# Tuning a helical minibinder against a fungal histidine kinase

The target is a signal transduction histidine kinase from the fungal order Sordariales, and the sequence we work with may be a single domain of it.

Target sequence: MPDFGDHVDMEAFNKVLEMDDNSDDREFSRAIVQEYFDQFETTIQEIDAAFGSQNLPALAKIGHFLGNSSAVIGFTKISQICELIKMYGSKRQPDGTPAEVPICLSNIQTAIADIKPEYEEVKKIVLEFYKSG

The site is mostly helical. It offers a nonpolar surface made of Met19, Phe28, Ile32, Tyr36, Val72 and Ile73, alongside polar residues such as Gln39 and Asn68 and the acidic Asp21, Glu35 and Asp38.

Our starting minibinder, 75 residues long: MTAAEALRRLADELEEVLREIDDEDYEEISRHLALARLIARRFARAGGSLSPSARERLEEVRELIAEIEEELERR

The two are predicted to dock like this:
Amino acid sequence: MPDFGDHVDMEAFNKVLEMDDNSDDREFSRAIVQEYFDQFETTIQEIDAAFGSQNLPALAKIGHFLGNSSAVIGFTKISQICELIKMYGSKRQPDGTPAEVPICLSNIQTAIADIKPEYEEVKKIVLEFYKSG
Amino acid sequence: MTAAEALRRLADELEEVLREIDDEDYEEISRHLALARLIARRFARAGGSLSPSARERLEEVRELIAEIEEELERR
Repeated sequence: MPDFGDHVDMEAFNKVLEMDDNSDDREFSRAIVQEYFDQFETTIQEIDAAFGSQNLPALAKIGHFLGNSSAVIGFTKISQICELIKMYGSKRQPDGTPAEVPICLSNIQTAIADIKPEYEEVKKIVLEFYKSG
Repeated sequence: MTAAEALRRLADELEEVLREIDDEDYEEISRHLALARLIARRFARAGGSLSPSARERLEEVRELIAEIEEELERR
């Protein structure tokens, strides 16, 4: 079993791999993972646009959506960053207390800056797995 | 696995999620939906190249996803 360190929850990722008929033919799981990558790249543009218009409700919805997709595939660091976007988009701090709009926007800006290099690392690791497989 | 077979299995799973929706954890249902959306999106890209039965199953899957989403919003 591959070990992708802290970037991928292997229990979740292995469930995706198990949708393949056998380990010699990973066409189905590869297609699902590629669909996630396409979804992420579209969605990050939507996050950037929502942030540019300071649309906190939209950011919360998008963060919830992308967070669930990331979690189910096993991309836990991406999912954790999405949870921060969701929480601050809902004007909440991690402890559940209210957050002022400038604080929300500042933390979402940091989250956007963090999620992009994590995505590139995850994509690199996972694509290398499918290339060698 | 054929598109029609994969979509049939997915529809069966979603019907079970809907039947047990009062008993299931919200996050577990949300993760099921997220995976279902990815699978449905994968086959929607095939469009007209899907067999008639696969297209019918894809529509069924889309309807089930929407029904579960609507039910979650009520709660």

It meets the target mainly through its second helix. Every structure and binding effect here is a computed prediction, and nothing has been measured. In each round we make one change to the binder and compare the result with the parent sequence, meaning the best design so far.

## Round 1: Leu35Val

We begin in the binder's second helix, where Leu35 rests against the target's Met19 and Val72, and substitute valine. Predicted affinity decreases sharply, and the variant has no reliable binding pose. Valine is shorter and branches close to the backbone, so it probably reaches these nonpolar partners poorly and suits the helix less well. We keep leucine.

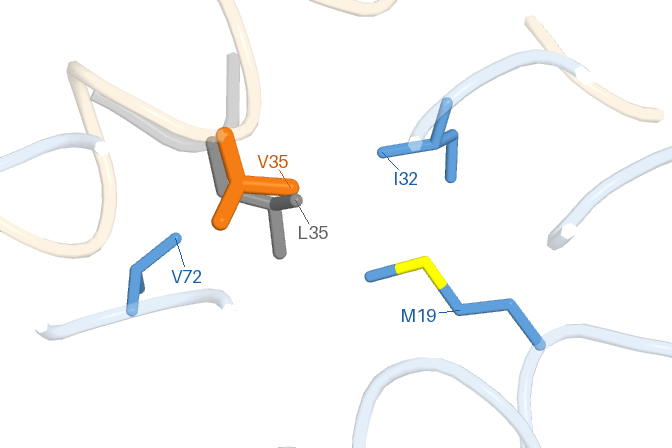
Leu35Val near the target's Met19, Ile32 and Val72, with the old side chain in gray, the new one in orange and target residues in blue. Dashes in these pictures mark polar contacts in a single prediction; a bond that most other predictions lack is treated as absent in the text.

## Round 2: Leu38Lys

One turn along, the binder's Leu38 lies against Glu35, Tyr36 and Ile73 of the target. Lysine here is predicted to destabilize the complex severely, and the binder cannot be placed with confidence. Although an acidic residue is nearby, the likely problem is the cost of burying a charge against a largely nonpolar surface. Leucine stays.

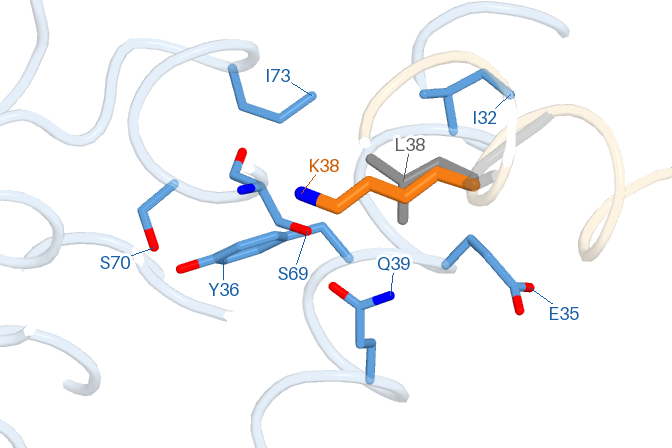
Leu38Lys, overlaid on the earlier design's pose, with target residues including Glu35, Tyr36 and Ile73.

## Round 3: Arg45Thr

The binder's Arg45 leans on the target's Glu35 and forms salt bridges with both Glu35 and Asp38. With threonine in its place, predicted affinity decreases. Threonine only grazes Glu35, and the binder's Met1 and Arg42 lose contacts with the target's Asp21 and Ile32, although its Ile39 gains one with Phe28. A short, neutral side chain presumably cannot replace arginine's long reach to the acids, so arginine remains.

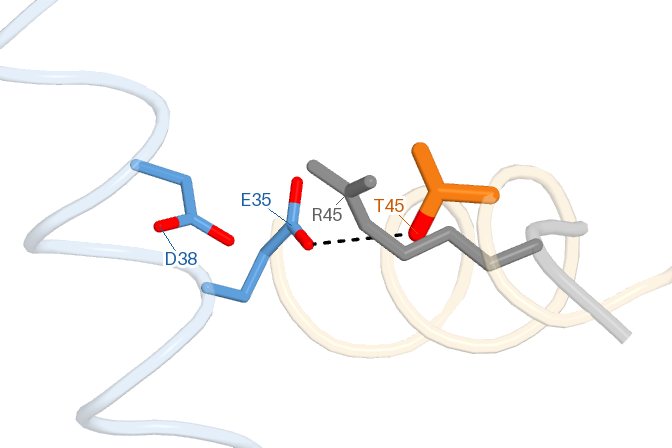
Arg45Thr beside the target's Glu35 and Asp38.

## Round 4: Ile39Leu

Next we swap the binder's Ile39, which touches the target's Ile32, for its isomer leucine. This is predicted to destabilize the complex. Leucine reaches the target's Phe28 as well as Ile32, but the binder's Leu35 loses touch with Met19. The new shape may gain one contact at the expense of a more useful one. We retain isoleucine.

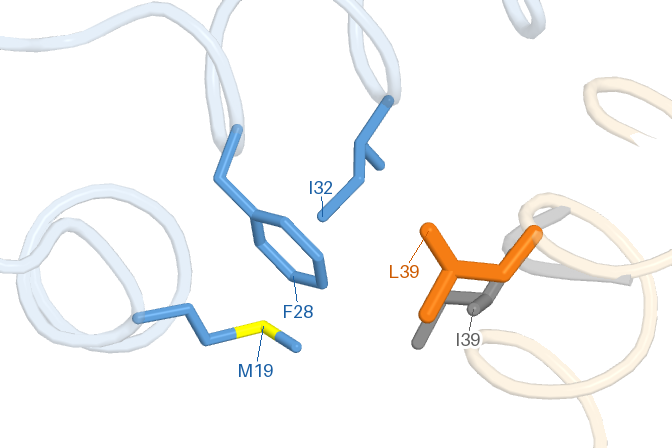
Ile39Leu with the target's Met19, Phe28 and Ile32.

## Round 5: Ala34Thr

Ala34 of the binder sits against the target's Asn68. When it becomes threonine, predicted affinity decreases. The new residue touches the target's Val72 instead, and further along the binder, Leu38 leaves Tyr36, Arg42 leaves Ile32, and Arg45 loses its salt bridge to Asp38. Those scattered losses suggest that the extra bulk nudges the whole helix. Alanine is kept.

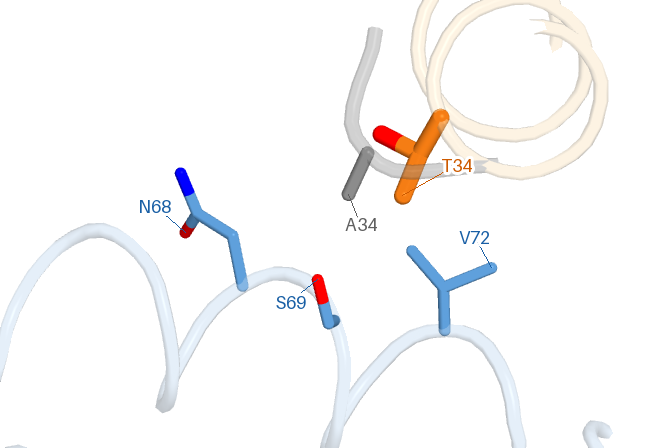
Ala34Thr near the target's Asn68, Ser69 and Val72.

## Round 6: Arg42Trp

The binder's Arg42 lies across the target's Ala31 and Ile32, and we try tryptophan there. The change is predicted to destabilize the complex, and no dependable pose emerges. Arginine can lay its flexible chain on a nonpolar surface while keeping its charge in water, whereas a broad, rigid ring may simply not fit. The parent sequence stands.

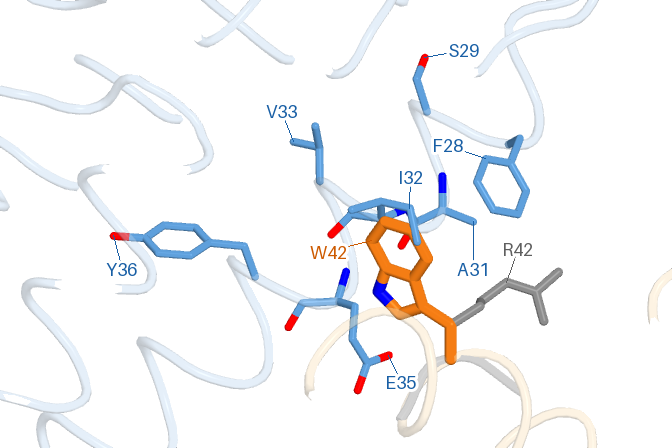
Arg42Trp, overlaid on the earlier design's pose, with target residues including Phe28, Ala31, Ile32 and Glu35.

## Round 7: Arg62Gln

Now we move to the binder's third helix, where Arg62 has no consistent contact with the target, and put in glutamine. Predicted affinity is essentially unchanged. Glutamine makes no lasting contact either, so this charge seems to matter little to the interface. We do not carry the change forward.

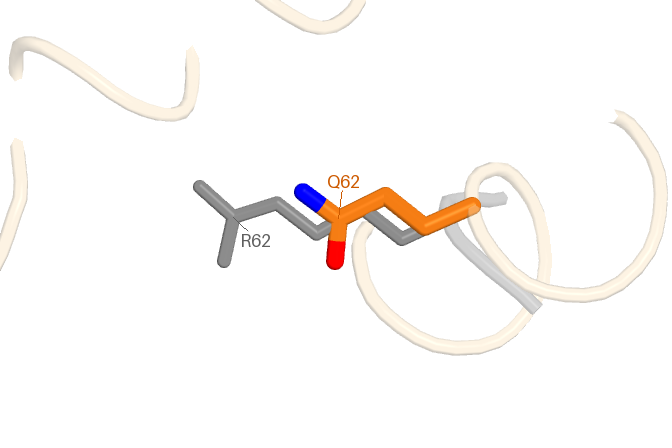
Arg62Gln, with no target residue close enough to draw.

## Round 8: Glu59Ala

On the same binder helix, Glu59 also makes no regular contact with the target. Replacing it with alanine is predicted neither to stabilize nor to destabilize the complex. Alanine likewise stays clear of the target and is comfortable in helices, which probably explains the tolerance. The parent sequence keeps its glutamate.

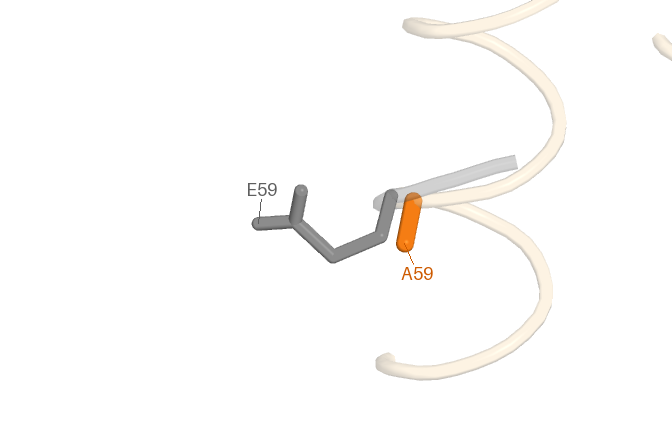
Glu59Ala, with no target residue within drawing range.

## Round 9: Leu35Ala

We return to the binder's Leu35, the partner of the target's Met19 and Val72, this time with alanine. Predicted affinity decreases, though less than with valine, and again the pose is uncertain. Since alanine favors helices, the loss points to missing nonpolar reach, and valine's branching may have added a further penalty. Leucine holds its place.

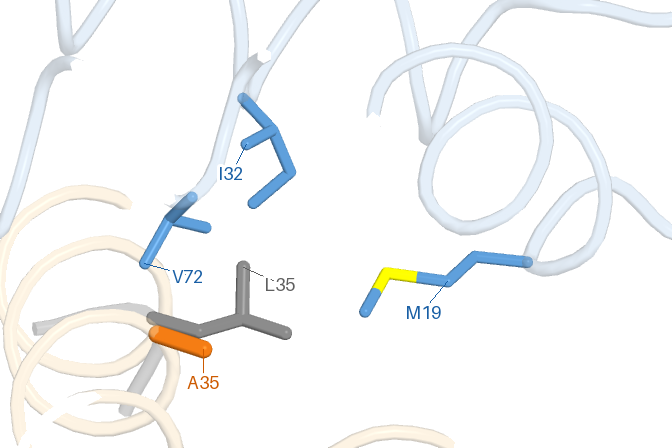
Leu35Ala facing the target's Met19, Ile32 and Val72.

## Round 10: Arg41Ser

The binder's Arg41 both rests on the target's Glu35 and forms a salt bridge with it. With serine, predicted affinity stays about level. Serine still touches Glu35 and hydrogen-bonds to it, and the binder's Arg42 now contacts Glu35 too. Meanwhile, the binder's Leu35 loses Met19 and its Arg45 loses the bridge to Asp38. Gains and losses may roughly cancel, and we stay with arginine.

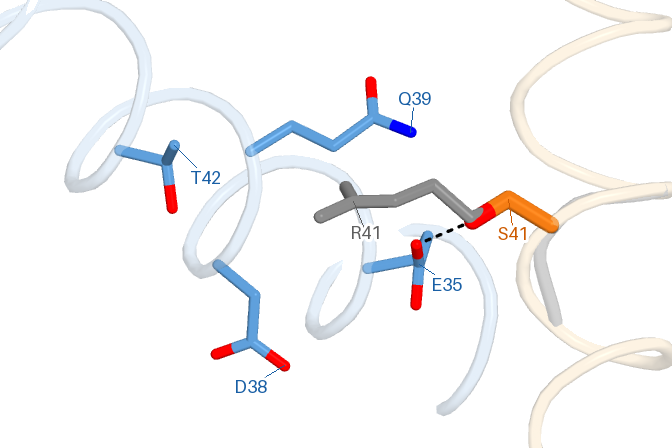
Arg41Ser with the target's Glu35, Asp38, Gln39 and Thr42.

## Round 11: Arg31His

Earlier in the binder's second helix, Arg31 touches the target's Val72. Histidine here is predicted to stabilize the complex. It keeps Val72 and adds the target's Asn68 and Ala71, while contact with Glu35 is gained by the binder's Arg42 and trimmed back for its Arg45. The compact ring probably sits more snugly on this patch than arginine's long chain. Arg31His enters the parent sequence.

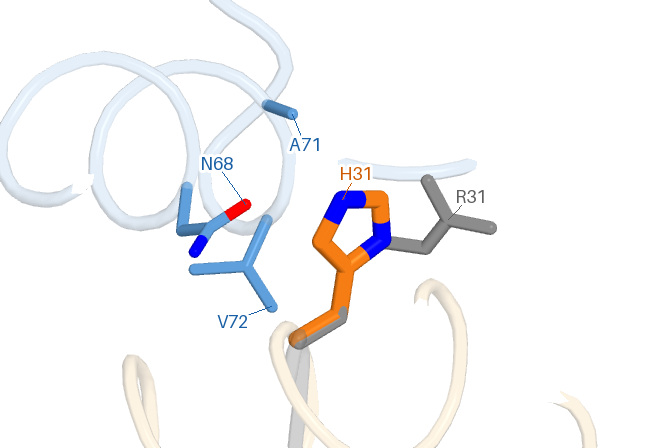
Arg31His against the target's Asn68, Ala71 and Val72.

## Round 12: Ala6Arg

Ala6, in the binder's first helix, touched the target's Phe28 in the starting design but has no consistent contact in the parent sequence. We change it to arginine, and predicted affinity increases greatly. Arg6 lies against the target's Phe28, forms a salt bridge with Asp21 and hydrogen-bonds to the backbone of Met19. Its length and charged tip apparently give the first helix an anchor of its own. The parent sequence now carries Ala6Arg/Arg31His.

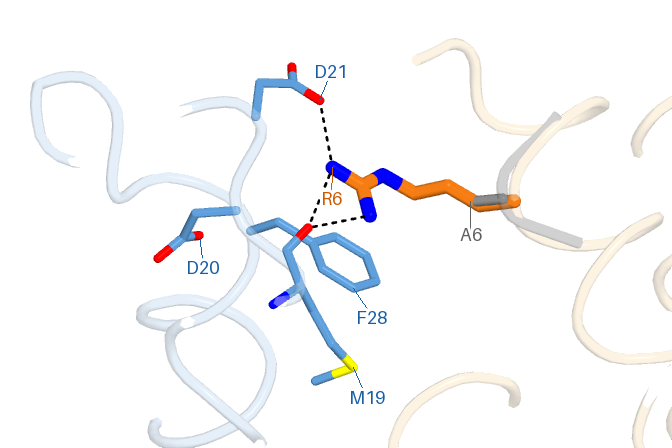
Ala6Arg with the target's Met19, Asp20, Asp21 and Phe28.

## Round 13: Leu35Met

The binder's Leu35 still contacts the target's Met19 and Val72, and now we try methionine. There is no appreciable shift in predicted affinity. Methionine keeps both partners, which, together with the valine and alanine results, suggests that the position needs a nonpolar side chain of sufficient length. With nothing gained, leucine remains.

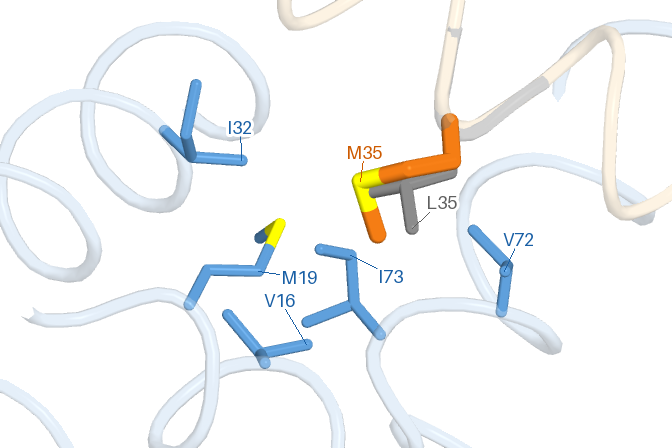
Leu35Met among the target's Val16, Met19, Ile32, Val72 and Ile73.

## Round 14: His31Asp

His31 of the binder covers the target's Asn68, Ala71 and Val72. Turning it into aspartate is predicted to destabilize the complex. Aspartate holds only Val72, and a new contact between the binder's Ala34 and that same valine does not make up the difference. A small, charged group is probably a poor cover for this uncharged patch. We keep histidine.

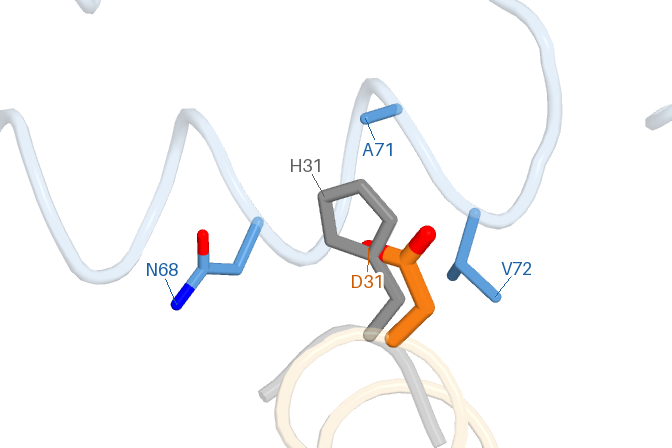
His31Asp beside the target's Asn68, Ala71 and Val72.

## Round 15: Arg6Thr

The binder's Arg6 engages the target's Phe28, Asp21 and Met19 backbone. Put threonine there, and predicted affinity decreases. Contact with Phe28 survives, but the salt bridge and hydrogen bond disappear, suggesting that these polar links supply much of arginine's benefit. Arg6 is retained.

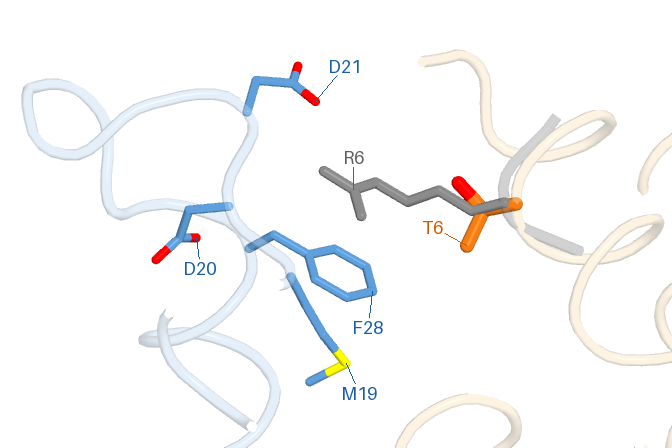
Arg6Thr near the target's Met19, Asp20, Asp21 and Phe28.

## Round 16: Arg41Val

In the current parent sequence, the binder's Arg41 touches the target's Gln39 and Glu35 and is salt-bridged to the latter. Valine is predicted to destabilize the complex. It still touches Glu35, but loses Gln39 and offers the acid no polar partner. Serine, tolerated in an earlier parent, could hydrogen-bond there, so polarity may matter more than charge itself. Arginine stays.

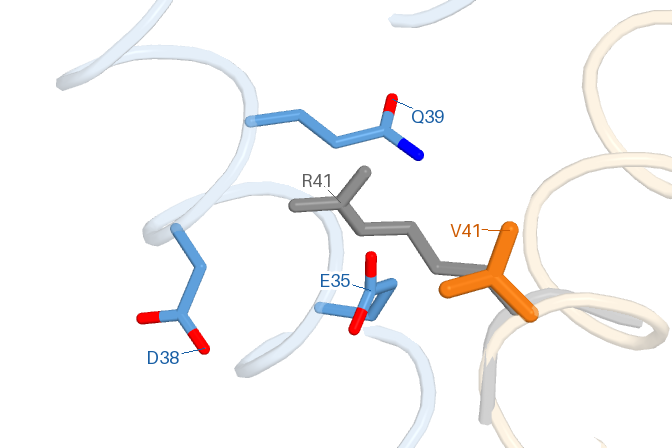
Arg41Val with the target's Glu35, Asp38 and Gln39.

## Round 17: Leu38Tyr

The binder's Leu38 now nestles among the target's Ile32, Glu35, Tyr36 and Ile73. On changing it to tyrosine, predicted affinity decreases steeply. Tyrosine keeps Glu35 and Tyr36 and hydrogen-bonds to Gln39 and Ser69, but abandons both isoleucines. The binder's Ala34 and Leu35 also lose Asn68 and Val72, though its Arg45 regains closer contact with Glu35. The new hydrogen bonds apparently cannot repay the disrupted nonpolar fit, and we keep leucine.

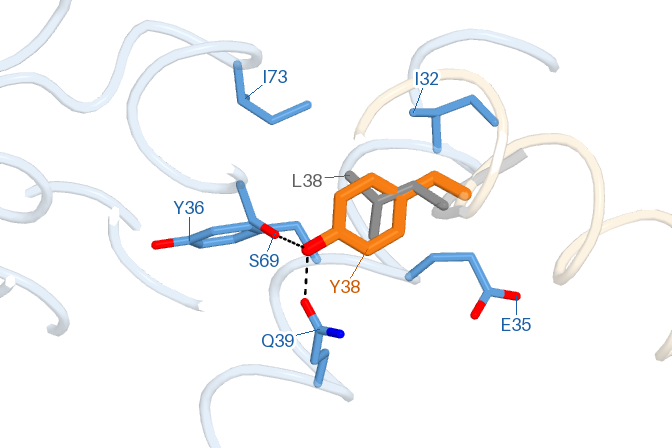
Leu38Tyr among the target's Ile32, Glu35, Tyr36, Gln39, Ser69 and Ile73.

## Round 18: Tyr26Met

Tyr26, in the binder's second helix, only brushes the target's His64. Methionine leaves predicted affinity about where it was. It makes no steady contact with the target, so that glancing touch probably contributes little. The change is not adopted.

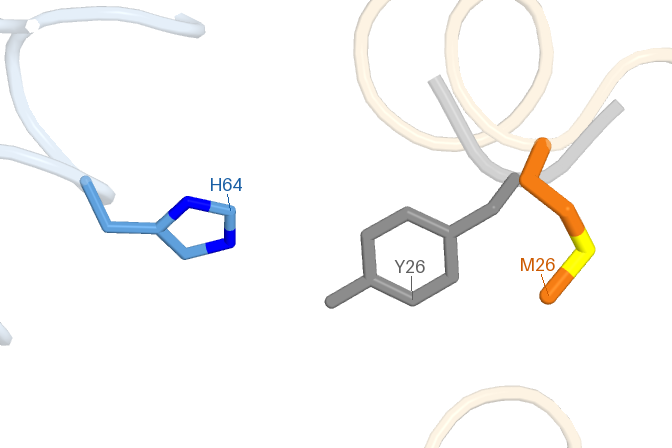
Tyr26Met near the target's His64.

## Round 19: Arg6Ile

We revisit the binder's Arg6, with its links to the target's Met19, Asp21 and Phe28, and try isoleucine. This is predicted to destabilize the complex substantially. Like threonine, isoleucine keeps only Phe28, so nonpolar contact alone seems insufficient here. The contacts do not explain why it fares worse than threonine. Arginine stays.

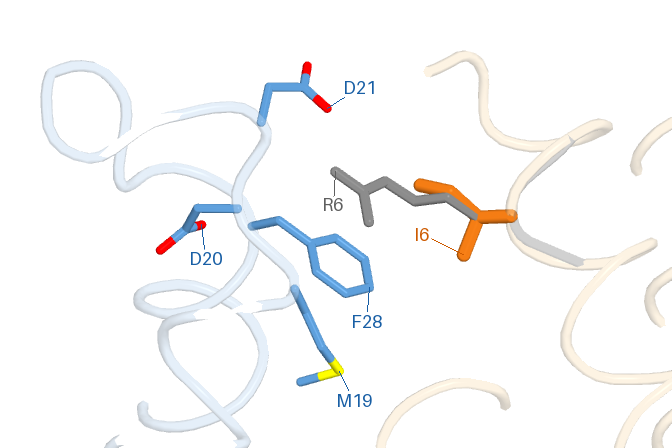
Arg6Ile with the target's Met19, Asp20, Asp21 and Phe28.

## What this target wants from a binder

The best design overall is Ala6Arg/Arg31His, with a confidently modelled interface and a large increase in predicted affinity over the start.

Final sequence: MTAAERLRRLADELEEVLREIDDEDYEEISHHLALARLIARRFARAGGSLSPSARERLEEVRELIAEIEEELERR

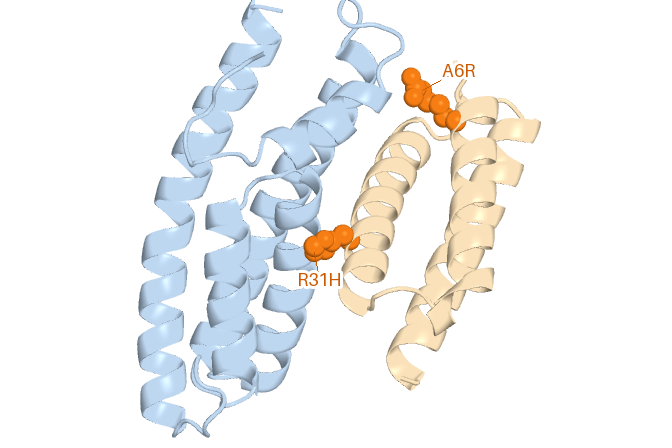
The whole final complex, with the target in pale blue, the binder in pale orange and the side chains that differ from the start as orange spheres.

The predictions favor a closely fitted nonpolar center on the binder's second helix. Position 35 takes leucine or methionine, long enough to reach the target's Met19 and Val72. Position 38 prefers leucine against Ile32, Tyr36 and Ile73, with isoleucine at 39 and a small alanine at 34. The binder's Phe43 also touches the target's Phe28, but was never varied.

Around that center, the predictions favor arginine at binder position 6, reaching the target's Asp21, Phe28 and Met19 backbone, and histidine at 31, covering Asn68, Ala71 and Val72. They also favor arginine at 45 for the target's Glu35 and Asp38, a polar partner for Glu35 at 41, and flexible arginine over tryptophan at 42. The changes tried at binder positions 26, 59 and 62 make little predicted difference.

What the predictions discourage in the binder is shortening position 35, putting a charge or a bulky polar ring at 38, crowding 34, placing an acid at 31, or giving up the polar links at 6, 41 and 45. An added contact seems to help only when the rest of the fit survives.